Fitting a nanobody to a VapC family toxin

How do you grip a surface where greasy side chains, charged groups and exposed backbone sit side by side? Covering the nonpolar parts helps, but any polar group that loses its water needs a new partner. That is the problem at this site on a type II toxin-antitoxin system VapC family toxin from an Actinomycetes bacterium.

Target sequence: MRLLLDTHVAIWFFEDPGLLTNEAREVVEDSANVSYLSAASVWEWALKQALGRISTPTELDAGAVRAGFEELPVTWAHGRAAAALPALHGDPFDRILVAQATLEDLVLLTRDRRVAQYPIATMLA

Starting nanobody: QVQLVESGGGLVQAGGSLRLSCAASGFPDNNYHGYWYRQAPGKEREWVAAIMRRSGFTRYADSVKGRFTISRDNAKNTVYLQMNSLKPEDTAVYYCNVGYIDSDRYLTYYWGQGTQVTVSA

The two are predicted to dock like this:
Amino acid sequence: MRLLLDTHVAIWFFEDPGLLTNEAREVVEDSANVSYLSAASVWEWALKQALGRISTPTELDAGAVRAGFEELPVTWAHGRAAAALPALHGDPFDRILVAQATLEDLVLLTRDRRVAQYPIATMLA
Amino acid sequence: QVQLVESGGGLVQAGGSLRLSCAASGFPDNNYHGYWYRQAPGKEREWVAAIMRRSGFTRYADSVKGRFTISRDNAKNTVYLQMNSLKPEDTAVYYCNVGYIDSDRYLTYYWGQGTQVTVSA
Repeated sequence: MRLLLDTHVAIWFFEDPGLLTNEAREVVEDSANVSYLSAASVWEWALKQALGRISTPTELDAGAVRAGFEELPVTWAHGRAAAALPALHGDPFDRILVAQATLEDLVLLTRDRRVAQYPIATMLA
Repeated sequence: QVQLVESGGGLVQAGGSLRLSCAASGFPDNNYHGYWYRQAPGKEREWVAAIMRRSGFTRYADSVKGRFTISRDNAKNTVYLQMNSLKPEDTAVYYCNVGYIDSDRYLTYYWGQGTQVTVSA
């Protein structure tokens, strides 16, 4: 499987994988699978740190490198696809992740019920 | 011209089964995610099932999980919905939907006209 971890799922995996469901943890840890971290998630996390809204020192991109995750850049196609989604709800960061999962054929790991309402491949994390 | 045509709807008794088909035509290839939605009288259209274009990963709404199966046949350019253990609550117009990704990576959603499914007690 080709996996995309949403921002909080990635943090939980780097900080304490026990916070994930057994299914989500097992698929991320399986070396046959490829896990991606979006540049949009790095931006979201870094912004929240800069605003003083997050106390953990975790650098999301550094965690991804240590875990062997692939970088997923945000492209123009991802921007266009985010606008084409059937519903214009939710956080812009979430919309980009959904668009990336759609265009790049990724299974989006999330716990957010609003994100899971999109008709894409999701897994409860 | 892109066209989605649903078929296989009808009247069935509770506990019965139906298989819906969505014939997709006018696409240059099979680069689309497949979806089924349904709309009951007086209610909003709701998502039912999804199948991803390359992985074949499937996902279902909680209300149909374990009873419905989405599948696709790329040779026939067709998306299916096998509906088992039908309940009166499943009565709705069922819509095929695809998210097509063209060679320029533009994503466009297309809708069928719908097929009626009626489940009698």

All structures and binding outcomes here are computed, not measured. Numbering runs sequentially along each chain, with no antibody scheme. Swaps are always in the nanobody, and each round is compared with the working design, the best so far.

Round 1. The swaps are p.Arg53Tyr, p.Arg105Gly and p.Tyr109Phe. The arginines form salt bridges with target Asp105 and Glu104 respectively, while Tyr109 rests on target Ala84 and Pro86. With these swaps, the predicted complex seems far more loosely bound. No reliable pose emerges, but leaving two neighbouring acids unpaired is a plausible cause.

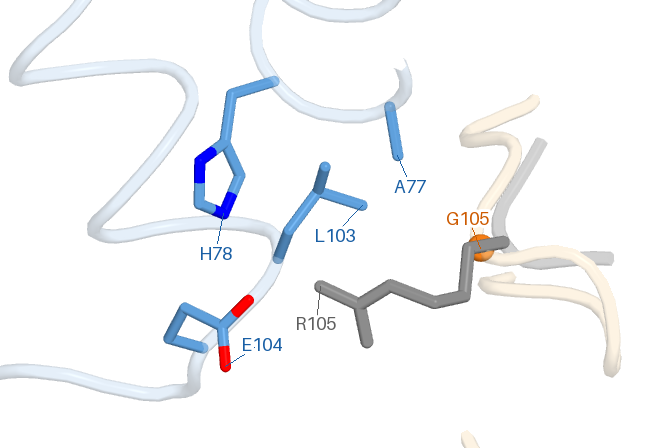
Close-up of p.Arg105Gly near target Leu103 and Glu104, with the old side chain gray, the new one orange and target residues blue. The close-ups each come from a single predicted structure, whose polar contacts are dashed; the discussion ignores those that don't recur across predictions.

Round 2. Next come p.Tyr35Phe, p.Arg105Trp and p.Leu107Glu. Tyr35 touches target Pro119 and hydrogen-bonds to its backbone, Arg105 pairs with target Glu104, and Leu107 covers target Ala81 and Thr102. If tested, this variant should come out far behind the working design. Its placement is uncertain; the lost hydroxyl, the lost charge pair or an acid on a largely nonpolar patch could each hurt.

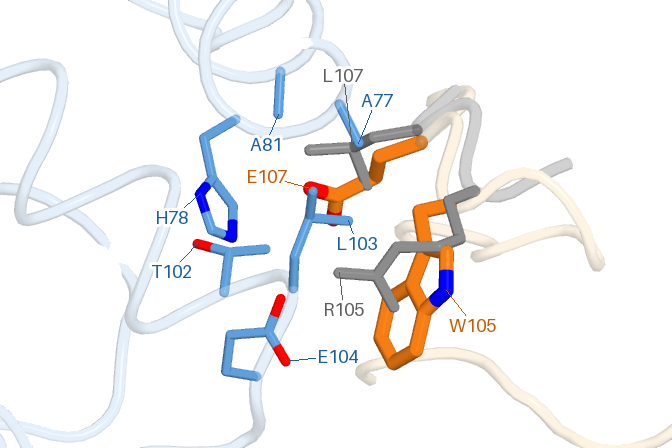
p.Arg105Trp and p.Leu107Glu, laid onto the earlier pose, near target Ala81, Thr102 and Glu104.

Round 3. p.Arg54Tyr and p.Arg105Asn replace arginines paired with target Asp105 and Glu104 respectively. Here's what they do: they lower predicted affinity. There is no dependable pose to inspect, though neither neutral replacement can form a salt bridge.

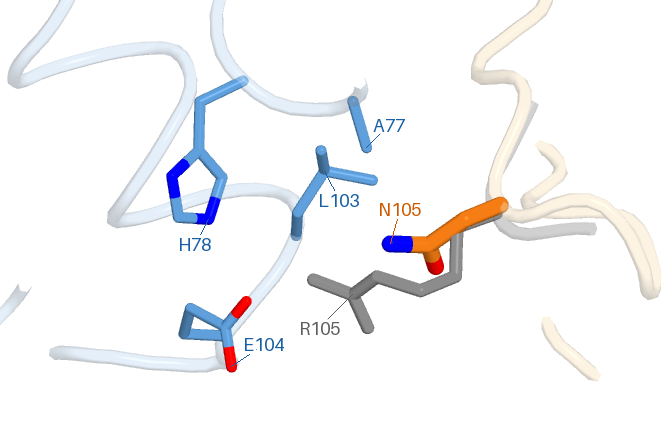
p.Arg105Asn near target Ala77, Leu103 and Glu104.

Round 4. p.Arg105Val and p.Tyr109Val replace the partner of target Glu104 and the ring on target Ala84 and Pro86. The modelled complex seems much looser, with no settled arrangement. Valine is short and uncharged, so it may be a poor stand-in for either.

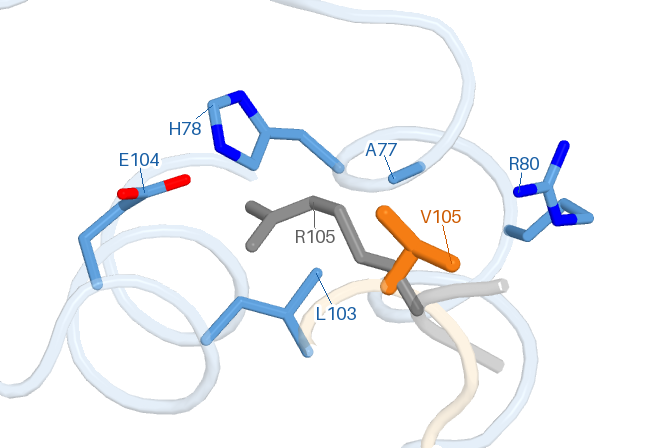
p.Arg105Val near target Arg80, Leu103 and Glu104.

Round 5. p.Leu107Phe and p.Tyr109Arg alter the CDR3 residues covering target Ala81 and Thr102, and target Ala84 and Pro86. This pair should finish well behind the working design. The pose is unresolved, so crowding by phenylalanine and an unpartnered arginine charge are only guesses.

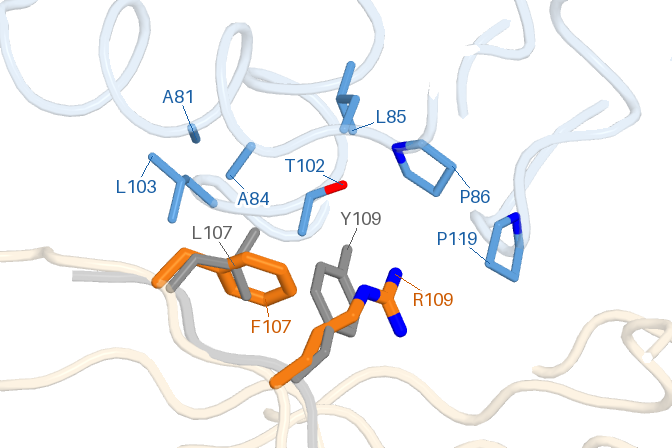
p.Leu107Phe and p.Tyr109Arg near target Ala81, Ala84, Pro86 and Thr102.

Round 6. p.Arg54Leu, p.Ser55Gly and p.Phe57Tyr all fall in CDR2. Arg54 pairs with target Asp105, Ser55 has no lasting contact, and Phe57 lies against target Met1, Val107 and Ala121. The swaps raise predicted affinity, and all three carry forward. Tyr57 keeps the ring contacts and adds a hydrogen bond to the backbone of target Thr122. Leu54 still touches target Asp105, while Gly55 stays clear. The new bond may help, and Arg53 probably satisfies the acid by itself, but no swap is isolated.

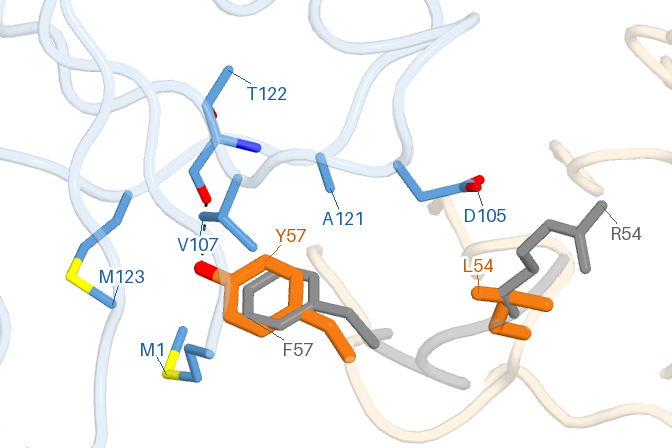
p.Phe57Tyr and p.Arg54Leu near target Met1, Asp105, Val107 and Thr122.

Round 7. Now take p.Met52Gln, p.Tyr57Phe and p.Arg105Tyr. Met52 touches target Asp105 and Ala121, Tyr57 bonds to target Thr122, and Arg105 pairs with target Glu104. The predicted complex seems far more loosely bound. Gln52 finds the backbone of target Leu106 and Tyr105 leans on target Ala77, but these gains apparently cannot offset losses that include the Thr122 bond and the salt bridge.

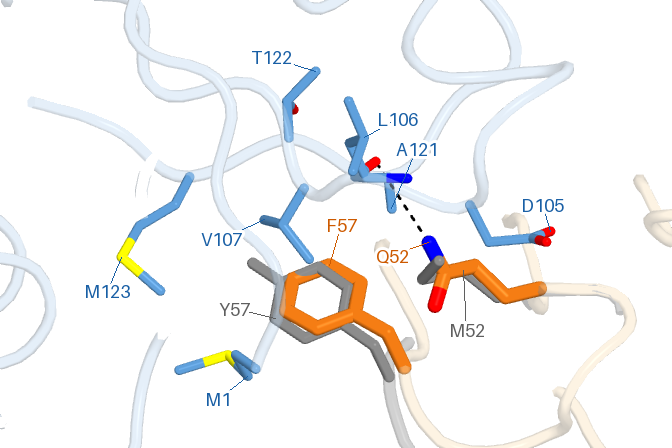
p.Tyr57Phe and p.Met52Gln near target Asp105, Leu106, Ala121 and Thr122.

Round 8. p.Tyr109His changes a ring that now spans target Ala84, Leu85, Pro86 and Pro119. If tested, it should land far behind the working design. No convincing pose results. In this background, the smaller, more polar ring may cover that nonpolar patch too poorly.

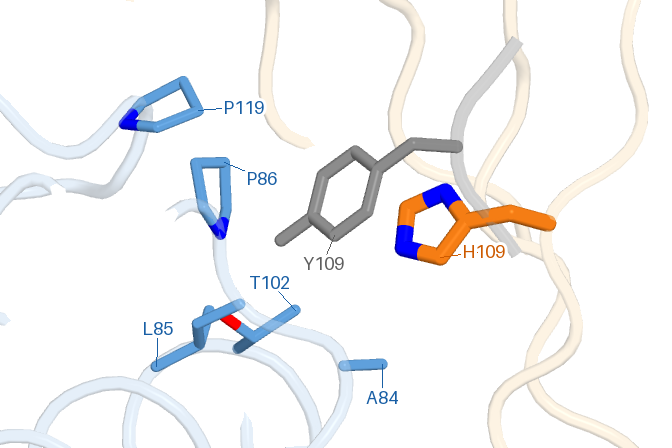
p.Tyr109His near target Ala84, Leu85, Pro86 and Pro119.

Round 9. The swaps are p.Arg53Tyr, p.Arg105Ile and p.Leu107Asn. The arginines hold target Asp105 and Glu104, and the leucine covers target Ala81 and Thr102. Together, the swaps sharply lower predicted affinity, leaving the pose undefined. With Arg54 already gone, both acids would lose their remaining partners, a likely cost.

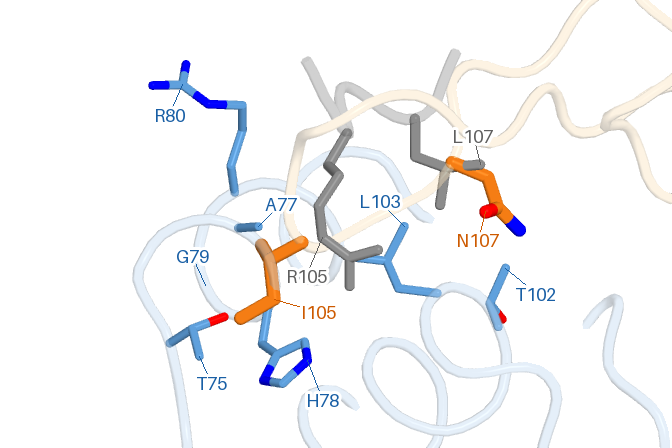
p.Arg105Ile and p.Leu107Asn, laid onto the earlier pose, near target Ala77, Thr102 and Leu103.

Round 10. This round combines p.His33Asn, p.Arg59Lys and p.Leu107Asn. His33 bonds to the backbone of target Thr102, which Leu107 also touches; Arg59 bonds to target Ala116, Ile120 and Thr122. The modelled complex seems much more loosely bound. No trustworthy pose shows why, though disturbing two contacts with target Thr102 could matter.

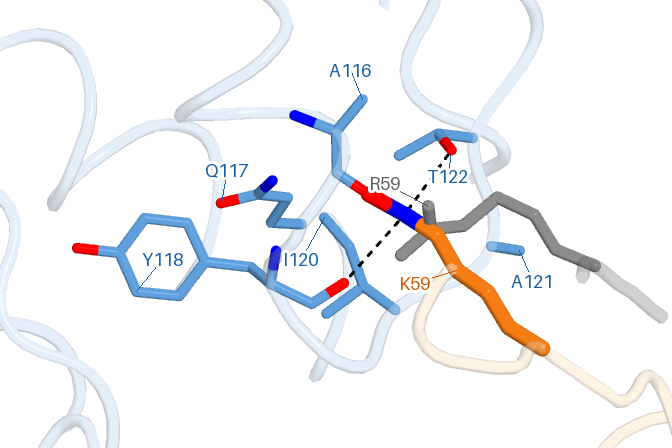
p.Arg59Lys near target Ala116, Ile120 and Thr122.

Round 11. p.Tyr35Leu, p.Tyr106Asp and p.Tyr109Val replace rings lying on target Pro119, target Arg80 and the patch around target Pro86, respectively. This variant should trail the working design by a wide margin. Its position is unclear. Any attraction between the new aspartate and target Arg80 may be outweighed by lost aromatic surface.

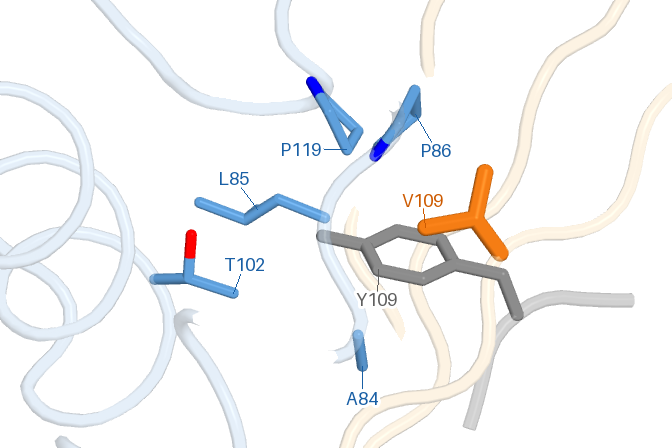
p.Tyr109Val near target Ala84, Pro86 and Pro119.

Round 12. p.Arg59Pro comes with p.Tyr109His. Arg59 bonds to target Ala116, Ile120 and Thr122, while Tyr109 covers target Ala84, Leu85, Pro86 and Pro119. The pair greatly raises predicted affinity, and both swaps are kept. Pro59 meets target Ala121 and His109 touches target Pro119. Nanobody Tyr37, Trp47 and Ala50 gain contacts with target Tyr118, Gln117 and Ala121 respectively, although Tyr57 loses its Thr122 bond. Only Pro59 separates this variant from round 8, so removing the long arginine may let the framework settle closer. Whether His109 helps here is unknown.

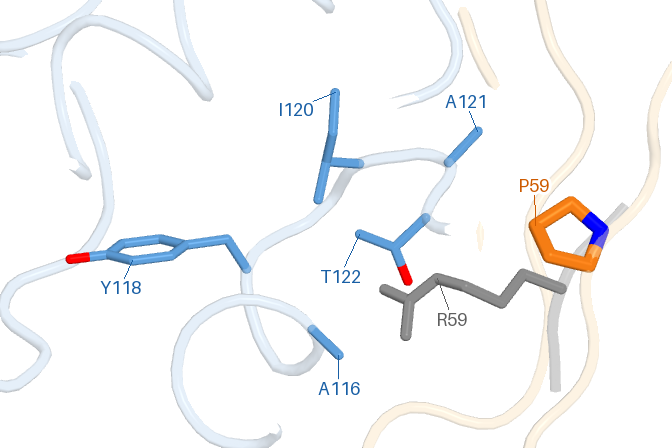
p.Arg59Pro near target Ala116, Ile120, Ala121 and Thr122.

Round 13. p.His33Glu and p.Leu107Gln change a backbone partner of target Thr102 and the leucine covering target Ala81 and Thr102. The predicted complex seems far looser, and cannot be placed with confidence. Glutamate normally cannot donate a hydrogen bond as histidine can, and glutamine may be too polar for that patch.

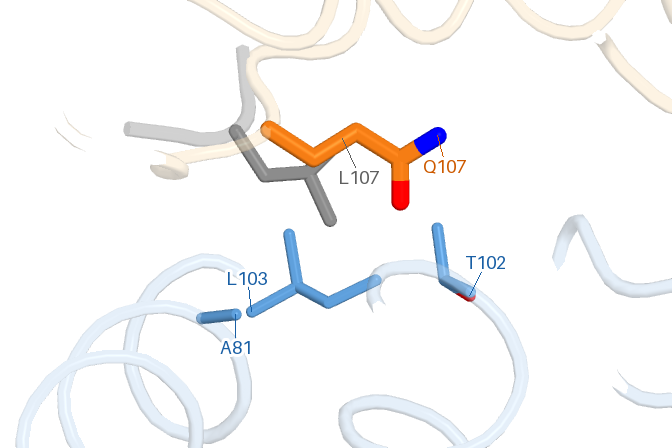
p.Leu107Gln, laid onto the earlier pose, near target Ala81, Thr102 and Leu103.

Round 14. p.Asn97Leu replaces a residue at the base of CDR3 that only grazes target Pro119. If tested, it should come out ahead, so it joins the working design. Leu97 sits against the proline, and nanobody Trp47, Met52 and Ile101 gain contacts with target Ile120, Val107 and Thr102 respectively. A nonpolar side chain probably suits the proline ring better than an amide does.

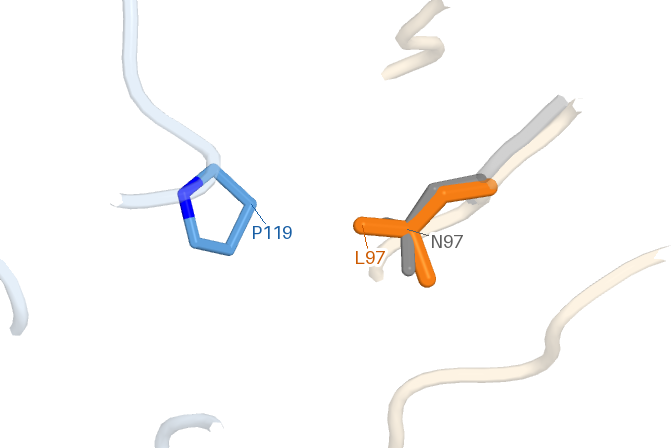
p.Asn97Leu beside target Pro119.

Round 15. Next are p.Arg53Gly and p.Asp104Asn. Arg53 pairs with target Asp105 and bonds to the backbone of target Leu103; nanobody Asp104 just brushes target Arg80. The swaps cut predicted affinity steeply. Asn104 remains marginal, Gly53 holds nothing, and nanobody Trp47, Ala50 and Met52 each lose a contact. The missing arginine is the likelier cause.

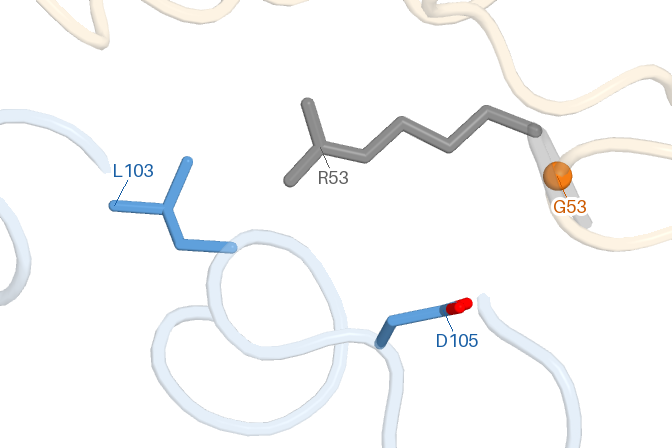
p.Arg53Gly near target Leu103 and Asp105.

Round 16. The swaps are p.Pro59Arg, p.Arg105Lys and p.His109Tyr. Pro59 touches target Ala121, Arg105 pairs with target Glu104, and His109 touches target Leu85 and Pro119. The modelled complex seems much more loosely bound. Lys105 keeps the salt bridge, Arg59 bonds to target Ala116 and Thr122, and Tyr109 spreads across its old patch. Yet nanobody Trp47, Ala50 and Met52 lose contacts, which fits the idea that Arg59 obstructs a closer approach.

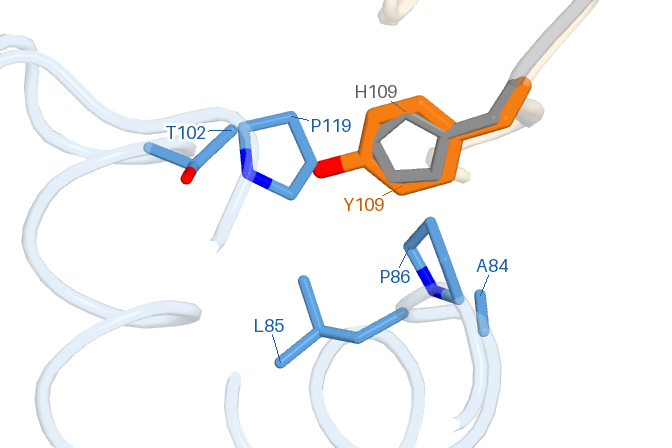
p.His109Tyr near target Ala84, Leu85, Pro86 and Pro119.

The best design overall comes from round 14, carrying p.Arg54Leu, p.Ser55Gly, p.Phe57Tyr, p.Arg59Pro, p.Asn97Leu and p.Tyr109His. It is predicted to bind far better than the start, with a confidently modelled interface.

Final sequence: QVQLVESGGGLVQAGGSLRLSCAASGFPDNNYHGYWYRQAPGKEREWVAAIMRLGGYTPYADSVKGRFTISRDNAKNTVYLQMNSLKPEDTAVYYCLVGYIDSDRYLTHYWGQGTQVTVSA

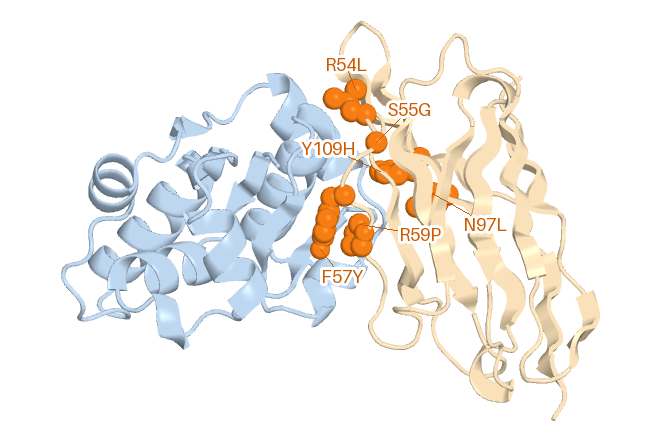
The final complex, with the target pale blue, the nanobody pale orange and side chains differing from the start as orange spheres.

So what does this target want? The predictions favor close nonpolar packing around target Pro119 and Ala121, supplied by nanobody Tyr35, Leu97, Ala50, Met52 and compact Pro59, with Tyr57 covering target Met1 and Val107. They also favor hydrogen bonds to exposed target backbone, from nanobody His33, Tyr35, Tyr37 and Trp47.

For target Asp105 and Glu104, they favor keeping nanobody Arg53 and Arg105, whereas position 54 can do without a charge. Nanobody Leu107 suits target Ala81 and Thr102. Every variant changing position 53, 105 or 107 fares worse, though always alongside other swaps.

The predictions argue against leaving those acids unpaired, putting polar residues at nanobody position 107, or combining His109 with Arg59. Judge a swap by the fit of the whole interface, because extra hydrogen bonds at one position can come with lost packing elsewhere.